Flagellar assembly protein H (FliH) minibinder: side-chain swaps at the interface

The target is flagellar assembly protein H from Cyanobacteriota, possibly one domain of it: MLGLSELKQTKVYQEAKQEGLTEGRQEGLEEGELKAKLTAIPRMLQFGLSLEQIAQLQDLPVDVVQHTSHLFHKQNVAAFVELLHHQRSLFSPQDLAELAFLIQPLPDKIEDLSCAIAQWCKQEGHAAQLMAWRQIRSGLLSAMVEKLLGRNSDTQETPSVSVNKAMVQNAIESGESFE
The binder is a 70-residue helical minibinder, and its starting sequence is: SKKKKELKKIIESDDPSFFVDALNFIEKNFPAGSDEFYDMMDLLKDNLSEDQDKYIKSPEFTEFLKEYNQ

Folding the sequences together gives this model.
């Protein structure tokens, strides 16, 4: 079981929480501020800001921002794999061929996969896929923030741990062979 | 509407701090994670000029942020 139980965000959350516990009443304010800061990171990434700029803007350690960025991208890719598996009727054979061509030359890096998928979904003619993808992501984003705050730290299971290029390609190809 | 106009005024001021000021405005006036919060974040991005968009991604802005956080 690989994982999130040993995540750096747990360590960073513990440090922020420790100061709040020392002062008692500040724990709620610091956690609320941390929630707001973590919630804003995905949008700041979408704006094209660097990890260092985001860390400065939010007054957070760079490794917290980097970890949040990595989780966001993992969840985006995992959500798209889920879309391909469970809402396959949204994708035409041409859509699947385009996705296969798009993904094939990419390195096995979650950030590249995530960005390519986003660009494909935002193209004209893919509004249904974009909307369905966003619905899945919306639920995962809320869960991501709660996990980074440590509220669900006793669970070891997360779909983002195993997602990679091969899983994306397999999801695309399964639709072609099945249909 | 009135909050959207107020945000646009911050962006139009074009002070070196305009992006920080806009983010602080959004974070102070809208609950984190609400639809309104995200809509205002998108409005911020959509109302940046080409020069402003380049500035916030520049090393100059990064250096500004270091001084701002002191």
């Amino acid at each position: 079981m690989l994982g999130l139980s040993e995540l750096k965000q747990t360590k960073v959350y513990q440090e922020a929480k420790q100061e709040g516990l020392t002062e008692g009443r500040q724990e709620g304010l610091e956690e609320g501020e941390l929630k707001a800061k973590l919630t804003a990171i995905p949008r700041m990434l979408q704006f094209g800001l660097s990890l260092e700029q985001i860390a400065q803007l939010q007054d957070l350690p760079v490794d917290v921002v980097q970890h949040t960025s990595h989780l966001f991208h993992k969840q985006n890719v995992a959500a798209f794999v889920e879309l391909l598996h469970h809402q396959r009727s949204l994708f035409s054979p041409q859509d699947l061929a385009e996705l296969a061509f798009l993904i094939q030359p990419l390195p096995d890096k979650i950030e590249d996969l995530s960005c390519a998928i986003a660009q494909w979904c935002k193209q004209e003619g893919h509004a249904a896929q974009l909307m369905a993808w966003r619905q899945i992501r919306s639920g995962l984003l809320s869960a991501m923030v709660e996990k980074l705050l440590g509220r669900n730290s006793d669970t070891q299971e997360t779909p983002s741990v195993s997602v990679n290029k091969a899983m994306v390609q397999n999801a695309i190809e399964s639709g072609e062979s099945f249909e | 509407s009135k909050k959207k106009k107020e945000l646009k005024k911050i962006i139009e001021s074009d002070d070196p701090s305009f992006f920080v000021d806009a983010l602080n405005f959004i974070e102070k006036n809208f609950p984190a994670g609400s639809d309104e919060f995200y809509d205002m974040m998108d409005l911020l991005k959509d109302n940046l000029s080409e020069d402003q968009d380049k500035y916030i991604k520049s090393p100059e802005f990064t250096e500004f942020l270091k001084e701002y956080n002191q």

The binder sits against a mostly helical patch of the target. One part is greasy: Met44, Phe47, Leu49 and Leu57. Around it lie polar Gln53, Gln56 and Gln58, the small residues Ala36, Thr39 and Ala40, and the basic residues Lys35, Lys37 and Arg43. In the starting design, binder helix 2 brings Phe19, Leu23 and Glu27, a loop brings Ala32, helix 3 brings Phe37, Tyr38, Met41, Asp42 and Lys45, helix 4 brings Ile56 and Lys57, and helix 5 brings Phe61, Thr62, Leu65 and Asn69. All structures and binding outcomes on this page are the output of a structure prediction model, not of experiments. Each candidate is compared with the best design so far, called the reference, which at first is the starting design.

The first candidate carries L23W/T62H. It is much less likely to bind, by the model, and the reference stays. In the reference, Leu23 on helix 2 packs against target Leu57, and Thr62 on helix 5 hydrogen-bonds to target Gln53. With both swaps the model no longer settles on a placement, so there are no new contacts to read. Tryptophan's bulk may be too much beside Leu57, but the two swaps are not separated.

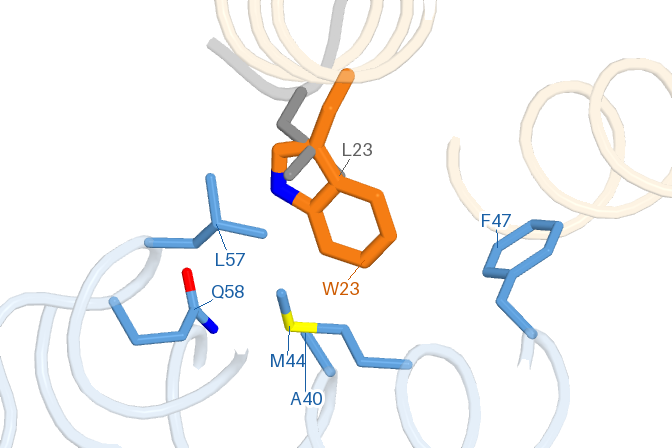
L23W in close-up, with the old side chain in gray, the new one in orange and target residues, including Met44, Phe47 and Leu57, in blue. Here and below, any dashes link polar atoms that lie close in one sampled model; the discussion ignores those that don't recur across predictions.

F61Q/L65W changes two helix 5 residues that both pack on target Leu57; Leu65 also touches Gln56. The model predicts a large loss, and the reference is kept. No reliable placement emerges for the pair. Glutamine is polar where phenylalanine was greasy, which probably suits Leu57 poorly, though the larger Trp65 could share the blame.

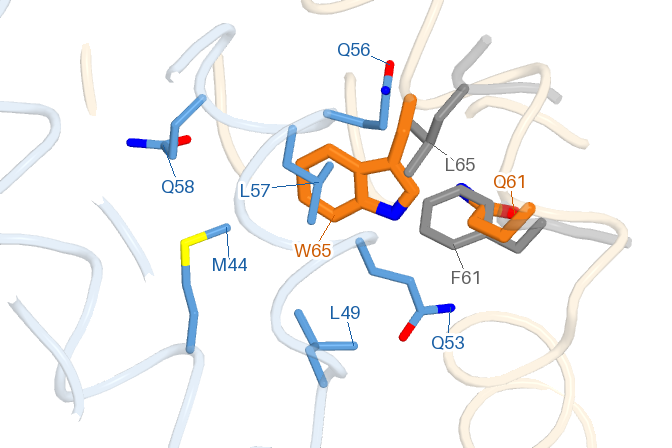
F61Q and L65W laid onto the earlier design's pose, near target Leu49, Gln56 and Leu57.

The F37M/F61Y candidate is less likely to bind, by the model, so the reference does not change. Phe37 on helix 3 packs on target Thr39 and Ala40; Met37 keeps only Thr39. Tyr61 has just a marginal contact with Gln53 and Leu57, where Phe61 packed on Leu57. Binder Leu48 picks up target Phe47, but Met41 loses it, and Glu27 loses its hydrogen bond to Gln58. Tyrosine's added hydroxyl may fit poorly in a greasy spot.

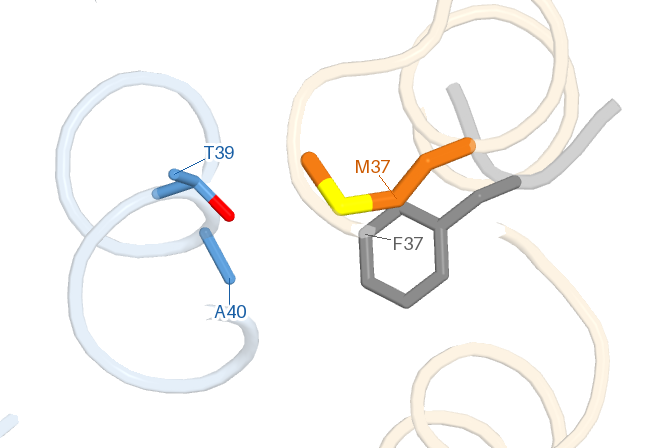
F37M in close-up, with target Thr39 and Ala40.

D42S/L65R takes a charge away from helix 3 and adds one to helix 5. A large predicted loss follows, and the reference holds. Asp42 had formed a salt bridge with target Arg43, while Leu65 packed on Gln56 and Leu57. The model finds no dependable pose for the candidate. Serine cannot replace the lost negative charge, and arginine is a poor match for Leu57, so either swap could plausibly do harm.

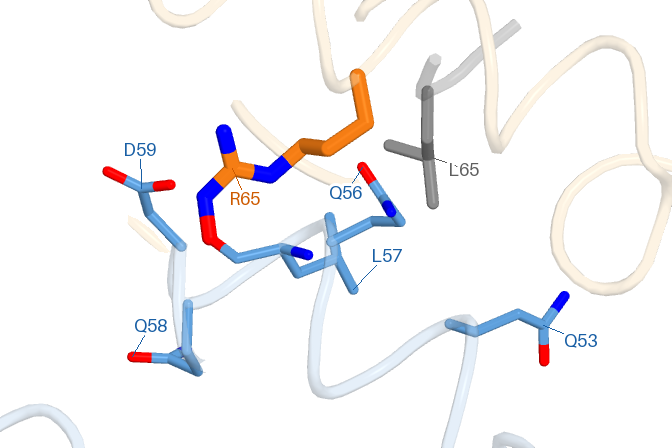
L65R in close-up, with target Gln53, Gln56 and Leu57 among the residues drawn.

With L23F/A32M, two hydrophobic side chains become larger ones. The candidate is less likely to bind, by the model, and is not carried forward. Phe23 packs on target Met44 instead of Leu57, and Met32 still packs on Ala36, as Ala32 did. Elsewhere, Phe61 loses Leu57, Tyr38 loses Thr39 and Glu27 loses its hydrogen bond to Gln58. Binder Leu48 gains Phe47, and Lys45 gains a hydrogen bond to the backbone of target Gln46 but comes close to Lys122, a like charge. The added size may be what disturbs the neighboring contacts.

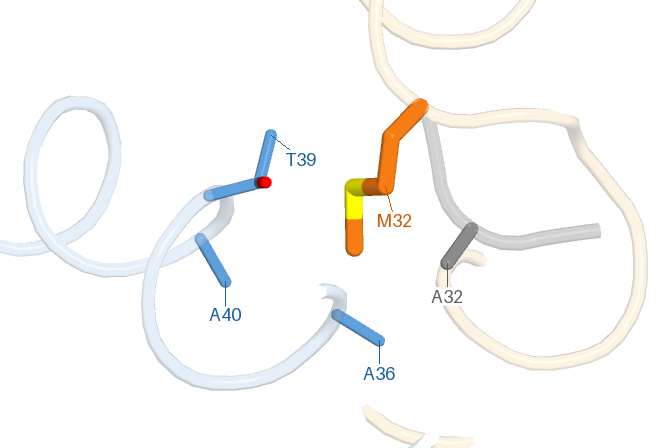
A32M in close-up, with target Ala36, Thr39 and Ala40.

E27R/S58D reverses a charge on helix 2 and adds one in a loop. By the model this is much less likely to bind, and the reference remains. Glu27 hydrogen-bonds to target Gln58, whereas Ser58 is only marginally in contact with Gln53. The prediction offers no trustworthy pose, so the contacts do not explain the loss or show which swap matters.

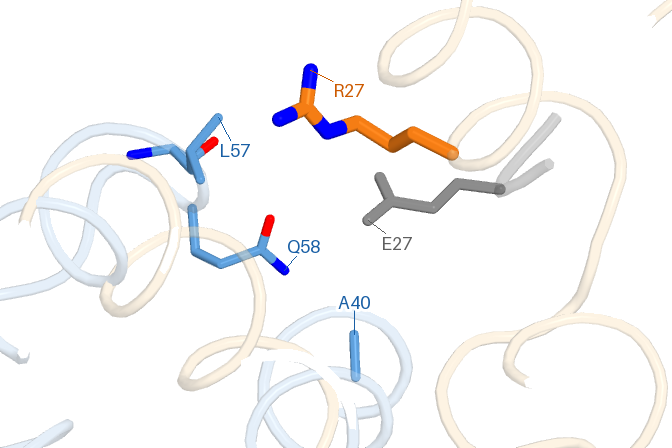
E27R laid onto the earlier design's pose, with target Ala40, Leu57 and Gln58.

A32Y/K57T puts an aromatic ring in the loop and shortens a helix 4 side chain. It brings a predicted loss, and the reference stays in place. Tyr32 still packs on target Ala36 and Thr57 still packs on Gly48, so both positions keep their direct contacts. The damage shows elsewhere: Glu27 loses Gln58, Phe37 loses Ala40 and Phe61 loses Leu57, against one gain, a hydrogen bond from Lys45 to the backbone of Gln46. Tyrosine's size at a spot that held alanine is a possible cause.

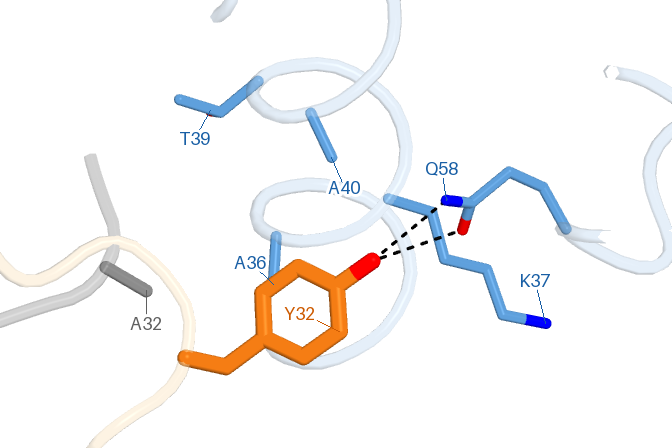
A32Y in close-up, with target Ala36, Lys37, Thr39, Ala40 and Gln58.

D42N/F61A trims two anchors at once: the salt bridge from Asp42 to target Arg43 and the packing of Phe61 on Leu57. The candidate is much less likely to bind, by the model, and the reference is unchanged. Its pose is too uncertain to interpret. Asparagine is close to aspartate in size but lacks the charge that pairs with arginine, and alanine offers far less surface than phenylalanine; the pair does not show which loss weighs more.

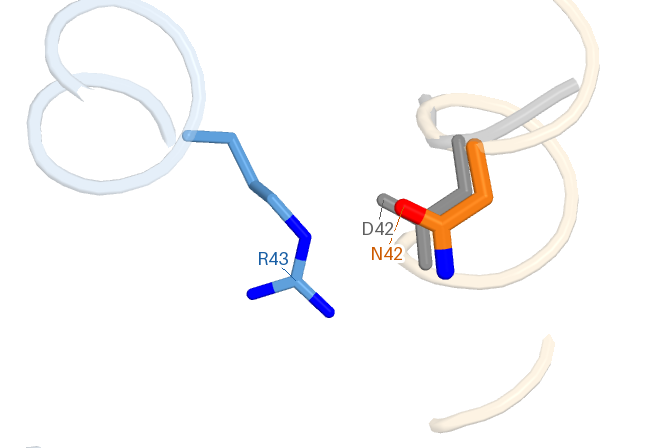
D42N laid onto the earlier design's pose, with target Arg43.

F61T/N69L alters helix 5 at two points. Here too the predicted loss is large, and the reference is kept. Phe61 packs on target Leu57, and Asn69 hydrogen-bonds to both the side chain and the backbone of Gln56. No clear placement survives the swaps. Leucine cannot make Asn69's side-chain hydrogen bonds, and threonine is smaller and more polar than phenylalanine, so both changes are plausible contributors.

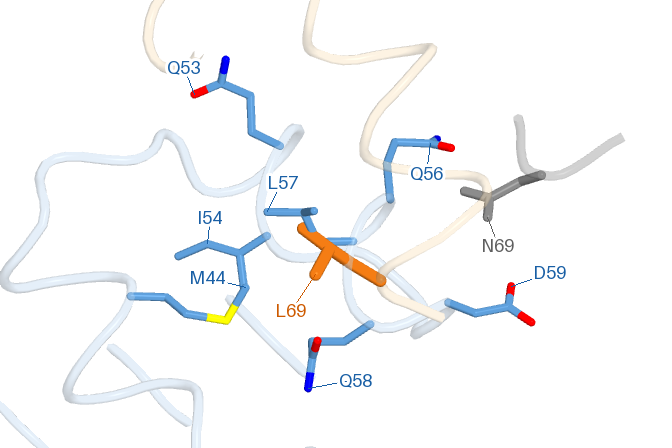
N69L laid onto the earlier design's pose, near target Gln53, Gln56 and Leu57.

G33D/K45F adds a negative charge in the loop and replaces a lysine on helix 3 with an aromatic ring. It is more likely to bind, by the model, and becomes the reference. Gly33 had only grazed target Thr39; Asp33 forms a salt bridge with Arg137. Lys45 packed on Phe47, and Phe45 packs on Arg43, Met44 and Phe47. Binder Asp35 also gains a salt bridge with Arg134, and Leu48 and Asp53 reach Phe47. In exchange, Phe19 and Met41 leave Phe47, and Ile56 leaves Leu49. A greasy ring probably suits Met44 and Phe47 better than a charged lysine, though the share due to G33D is unknown.

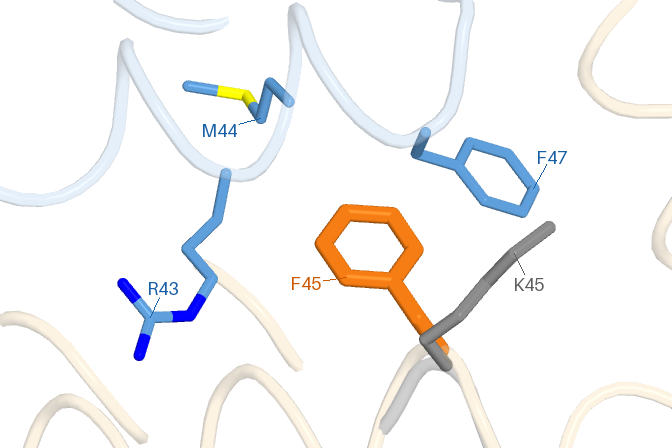
K45F, with the old binder laid onto the new pose, beside target Arg43, Met44 and Phe47.

D33M/D35E revisits that loop. The model sees no real change in the likelihood of binding, and the reference is not replaced. Met33 gives up the salt bridge with target Arg137 but packs on Lys35, Thr39, Ser142 and Val145. Glu35 has no steady contact, where Asp35 had bridged to Arg134. The new packing may roughly offset the lost charge pairs.

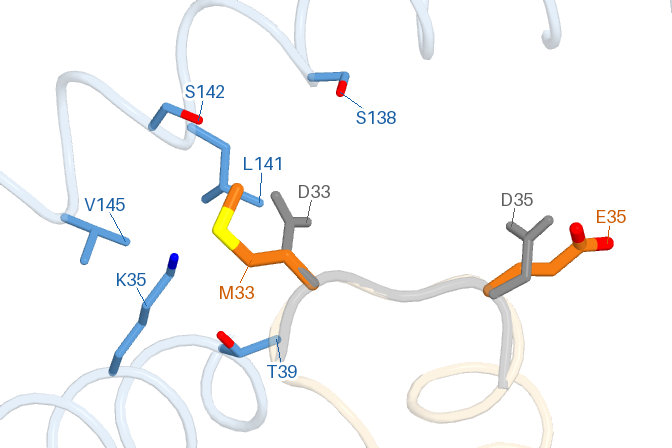
D33M and D35E, with the old binder laid onto the new pose, near target Lys35, Thr39, Leu141 and Val145.

F37S/F45L replaces two aromatic side chains on helix 3. A large loss is predicted, and the reference stands. Phe37 had packed on target Ala36, Thr39 and Ala40; Ser37 only hydrogen-bonds to Arg43. Leu45 keeps Phe47 but drops Arg43 and Met44. The whole pose shifts: Phe19 and Leu44 gain Phe47 and Ile56 regains Leu49, while Glu27 loses Ala36, Lys37 and Gln58. The loss of aromatic surface is a likely factor, with the two positions not separated.

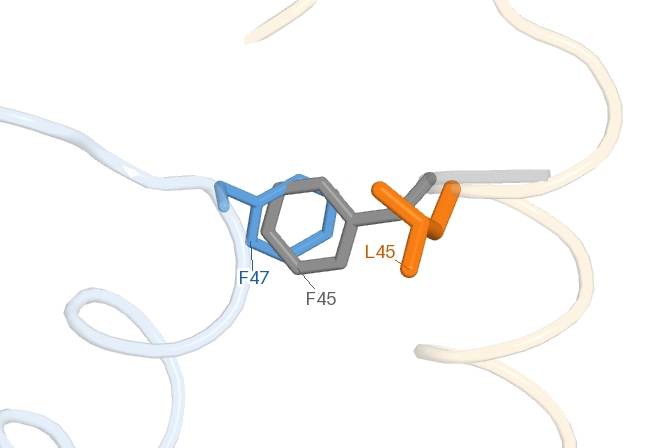
F45L, with the old binder laid onto the new pose, beside target Phe47.

Y38L/K66F makes two positions greasier, one on helix 3 and one on helix 5. The result is a predicted gain, and this candidate becomes the reference. Tyr38 had packed on target Thr39; Leu38 packs on Arg43 and Leu141. Residue 66 stays at the margin, near Gln56, as lysine or phenylalanine. Asp33 now bridges to Lys35, while Asp35 loses Arg134. Leucine meeting Leu141 is a sensible hydrophobic match, but K66F cannot be ruled out as a contributor.

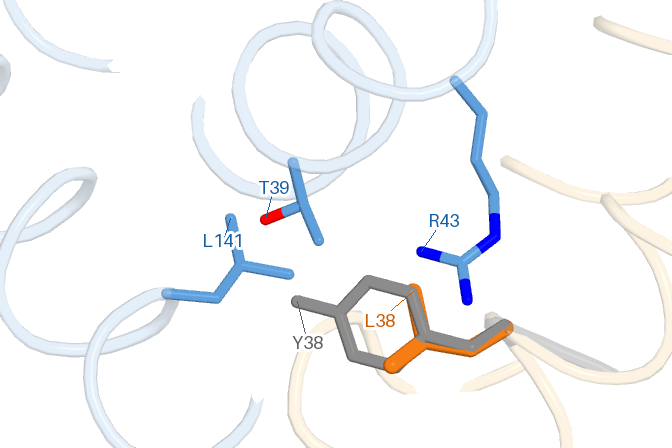
Y38L, with the old binder laid onto the new pose, near target Thr39, Arg43 and Leu141.

E27K/M41F reverses the charge on helix 2 and adds a ring on helix 3. By the model it is more likely to bind, and it takes over as the reference. Lys27 keeps the hydrogen bond to target Gln58 but no longer packs on Ala36 and Lys37. Phe41 touches Ala40 and Arg43, just as Met41 did. Leu23 loses Met44 and Leu38 loses Leu141, so the contact list does not account for the gain. Removing a methionine's flexibility in favor of a ring might help, but that is only a guess.

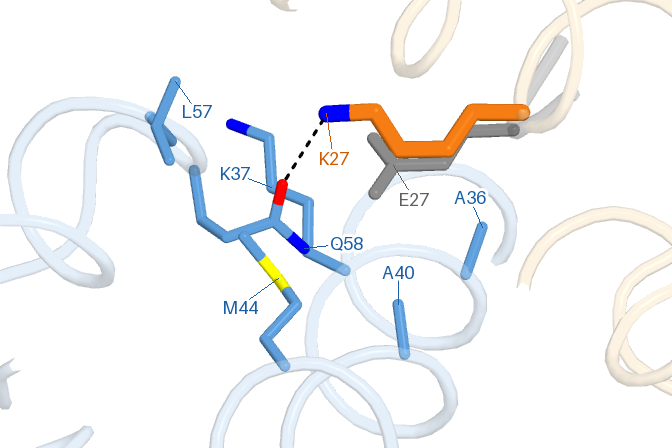
E27K in close-up, with target Ala36, Lys37, Leu57 and Gln58 among the residues drawn.

F19Y/A32M adds a hydroxyl on helix 2 and a longer side chain in the loop. The candidate is much less likely to bind, by the model, and the reference is retained. Tyr19 still packs on target Leu49 and Leu57. Met32 keeps Ala36 but loses Lys35, and nearby Phe37 loses Ala40 and Phe45 loses Met44. These modest changes do not fully explain so large a loss.

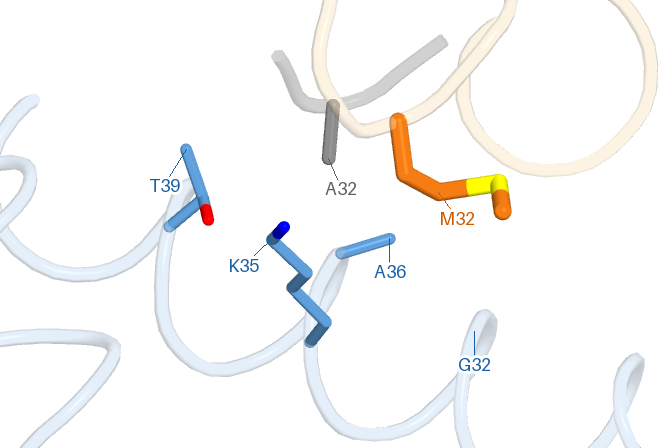
A32M in close-up, with target Gly32, Lys35, Ala36 and Thr39.

A32K/L48Q puts polar side chains at two loop positions. The model predicts a large loss, leaving the reference as it was. Ala32 packs on target Lys35 and Ala36, and Leu48 packs on Phe47. The model cannot place the candidate with any assurance. Glutamine is a poorer partner than leucine for Phe47, and lysine is long and charged where alanine was small, so either may contribute.

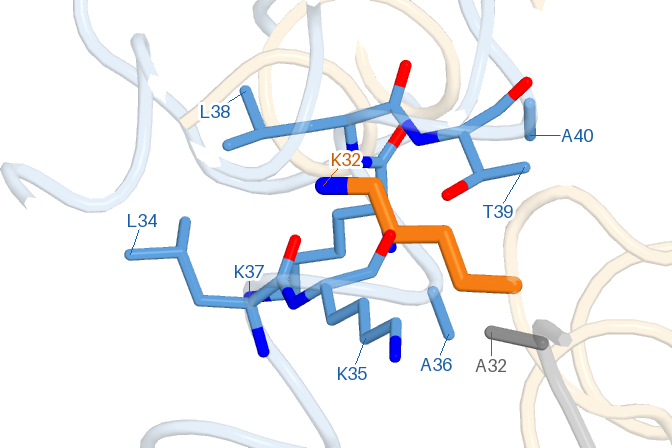
A32K laid onto the earlier design's pose, near target Lys35, Ala36 and Thr39.

A32E/D33E places two glutamates side by side in the loop. It is much less likely to bind, by the model, and the reference persists. Ala32 packs on target Lys35 and Ala36, while Asp33 is now only lightly in contact with Lys35. The predicted pose is unreliable. A negative charge near Lys35 might look attractive, yet it brings no predicted benefit here; the larger side chain at 32 may cost more than the charge returns.

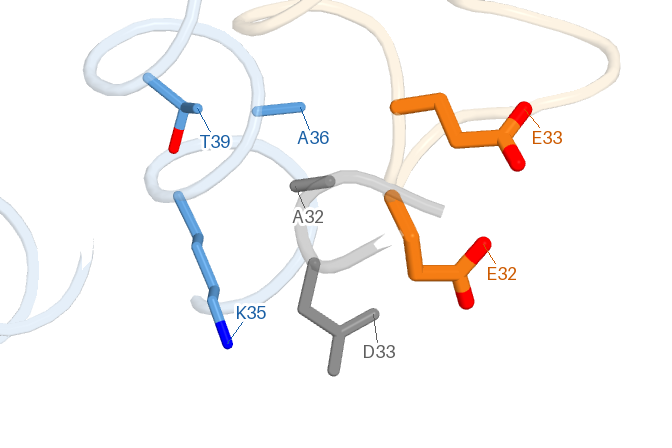
A32E and D33E laid onto the earlier design's pose, with target Lys35, Ala36 and Thr39.

F19W/A32E enlarges a helix 2 anchor and again puts glutamate in the loop. A large predicted loss results, and the reference is not displaced. Phe19 packs on target Leu49 and Leu57, and Ala32 on Lys35 and Ala36. With no firm pose, the new contacts are unknown. Tryptophan may be too large for Phe19's place, but A32E is an equally open explanation.

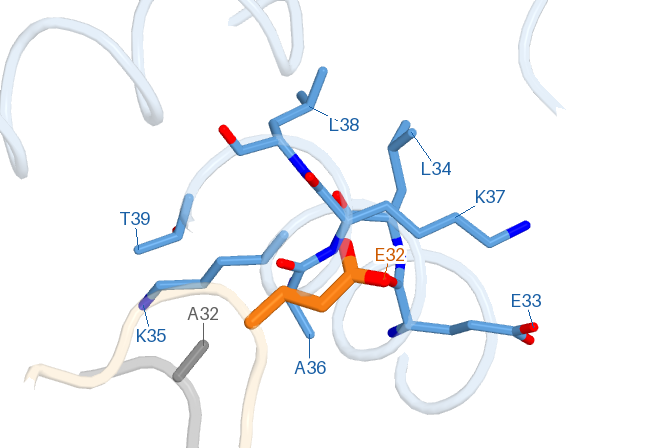
A32E laid onto the earlier design's pose, near target Lys35, Ala36 and Thr39.

The overall best is therefore the E27K/M41F candidate, which also carries G33D, Y38L, K45F and K66F. By the model it is much more likely to bind than the starting design. Its sequence is: SKKKKELKKIIESDDPSFFVDALNFIKKNFPADSDEFLDMFDLLFDNLSEDQDKYIKSPEFTEFLFEYNQ

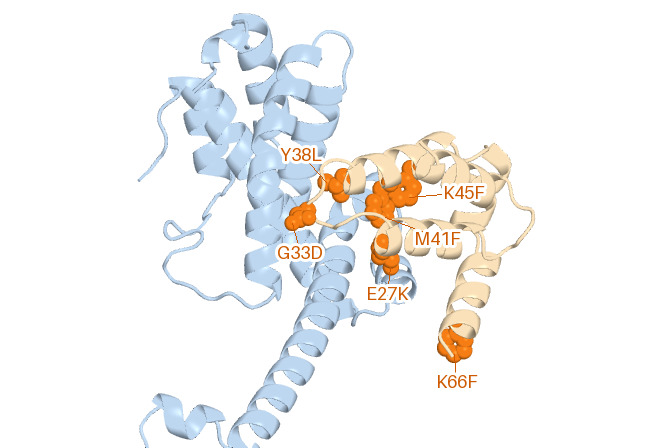
The whole final complex, with the target in pale blue, the binder in pale orange and the side chains that differ from the start as orange spheres.

The predictions favor a binder that meets the greasy part of this target with well-sized hydrophobic side chains. Phe19, Leu23, Phe61 and Leu65 cover Leu49 and Leu57; every replacement tried at these positions, whether larger, smaller or more polar, belongs to a candidate that loses, although always alongside another swap. On helix 3, Phe37 covers Ala36, Thr39 and Ala40, and Phe45 covers Arg43, Met44 and Phe47. Aromatic rings look favorable at both, and leucine at 38 and phenylalanine at 41 belong to candidates that gain. Position 32 seems to need a small side chain: methionine, tyrosine, lysine and glutamate all appear only in losing candidates.

Polar contacts matter at the edges. Asp42 is best kept as a negative partner for Arg43, since both neutral replacements come with large losses. Asn69 is worth keeping for Gln56, and Thr62 for Gln53, each on the evidence of one paired candidate. Position 27 can carry lysine and still reach Gln58, but arginine there, together with S58D, fares badly, so positive charge alone is no guide. Position 33 seems more tolerant, as aspartate and methionine fare about equally. What to avoid, on these predictions, is polar or charged side chains facing Leu57 or Phe47, bulk at position 32, and the loss of negative charge opposite Arg43.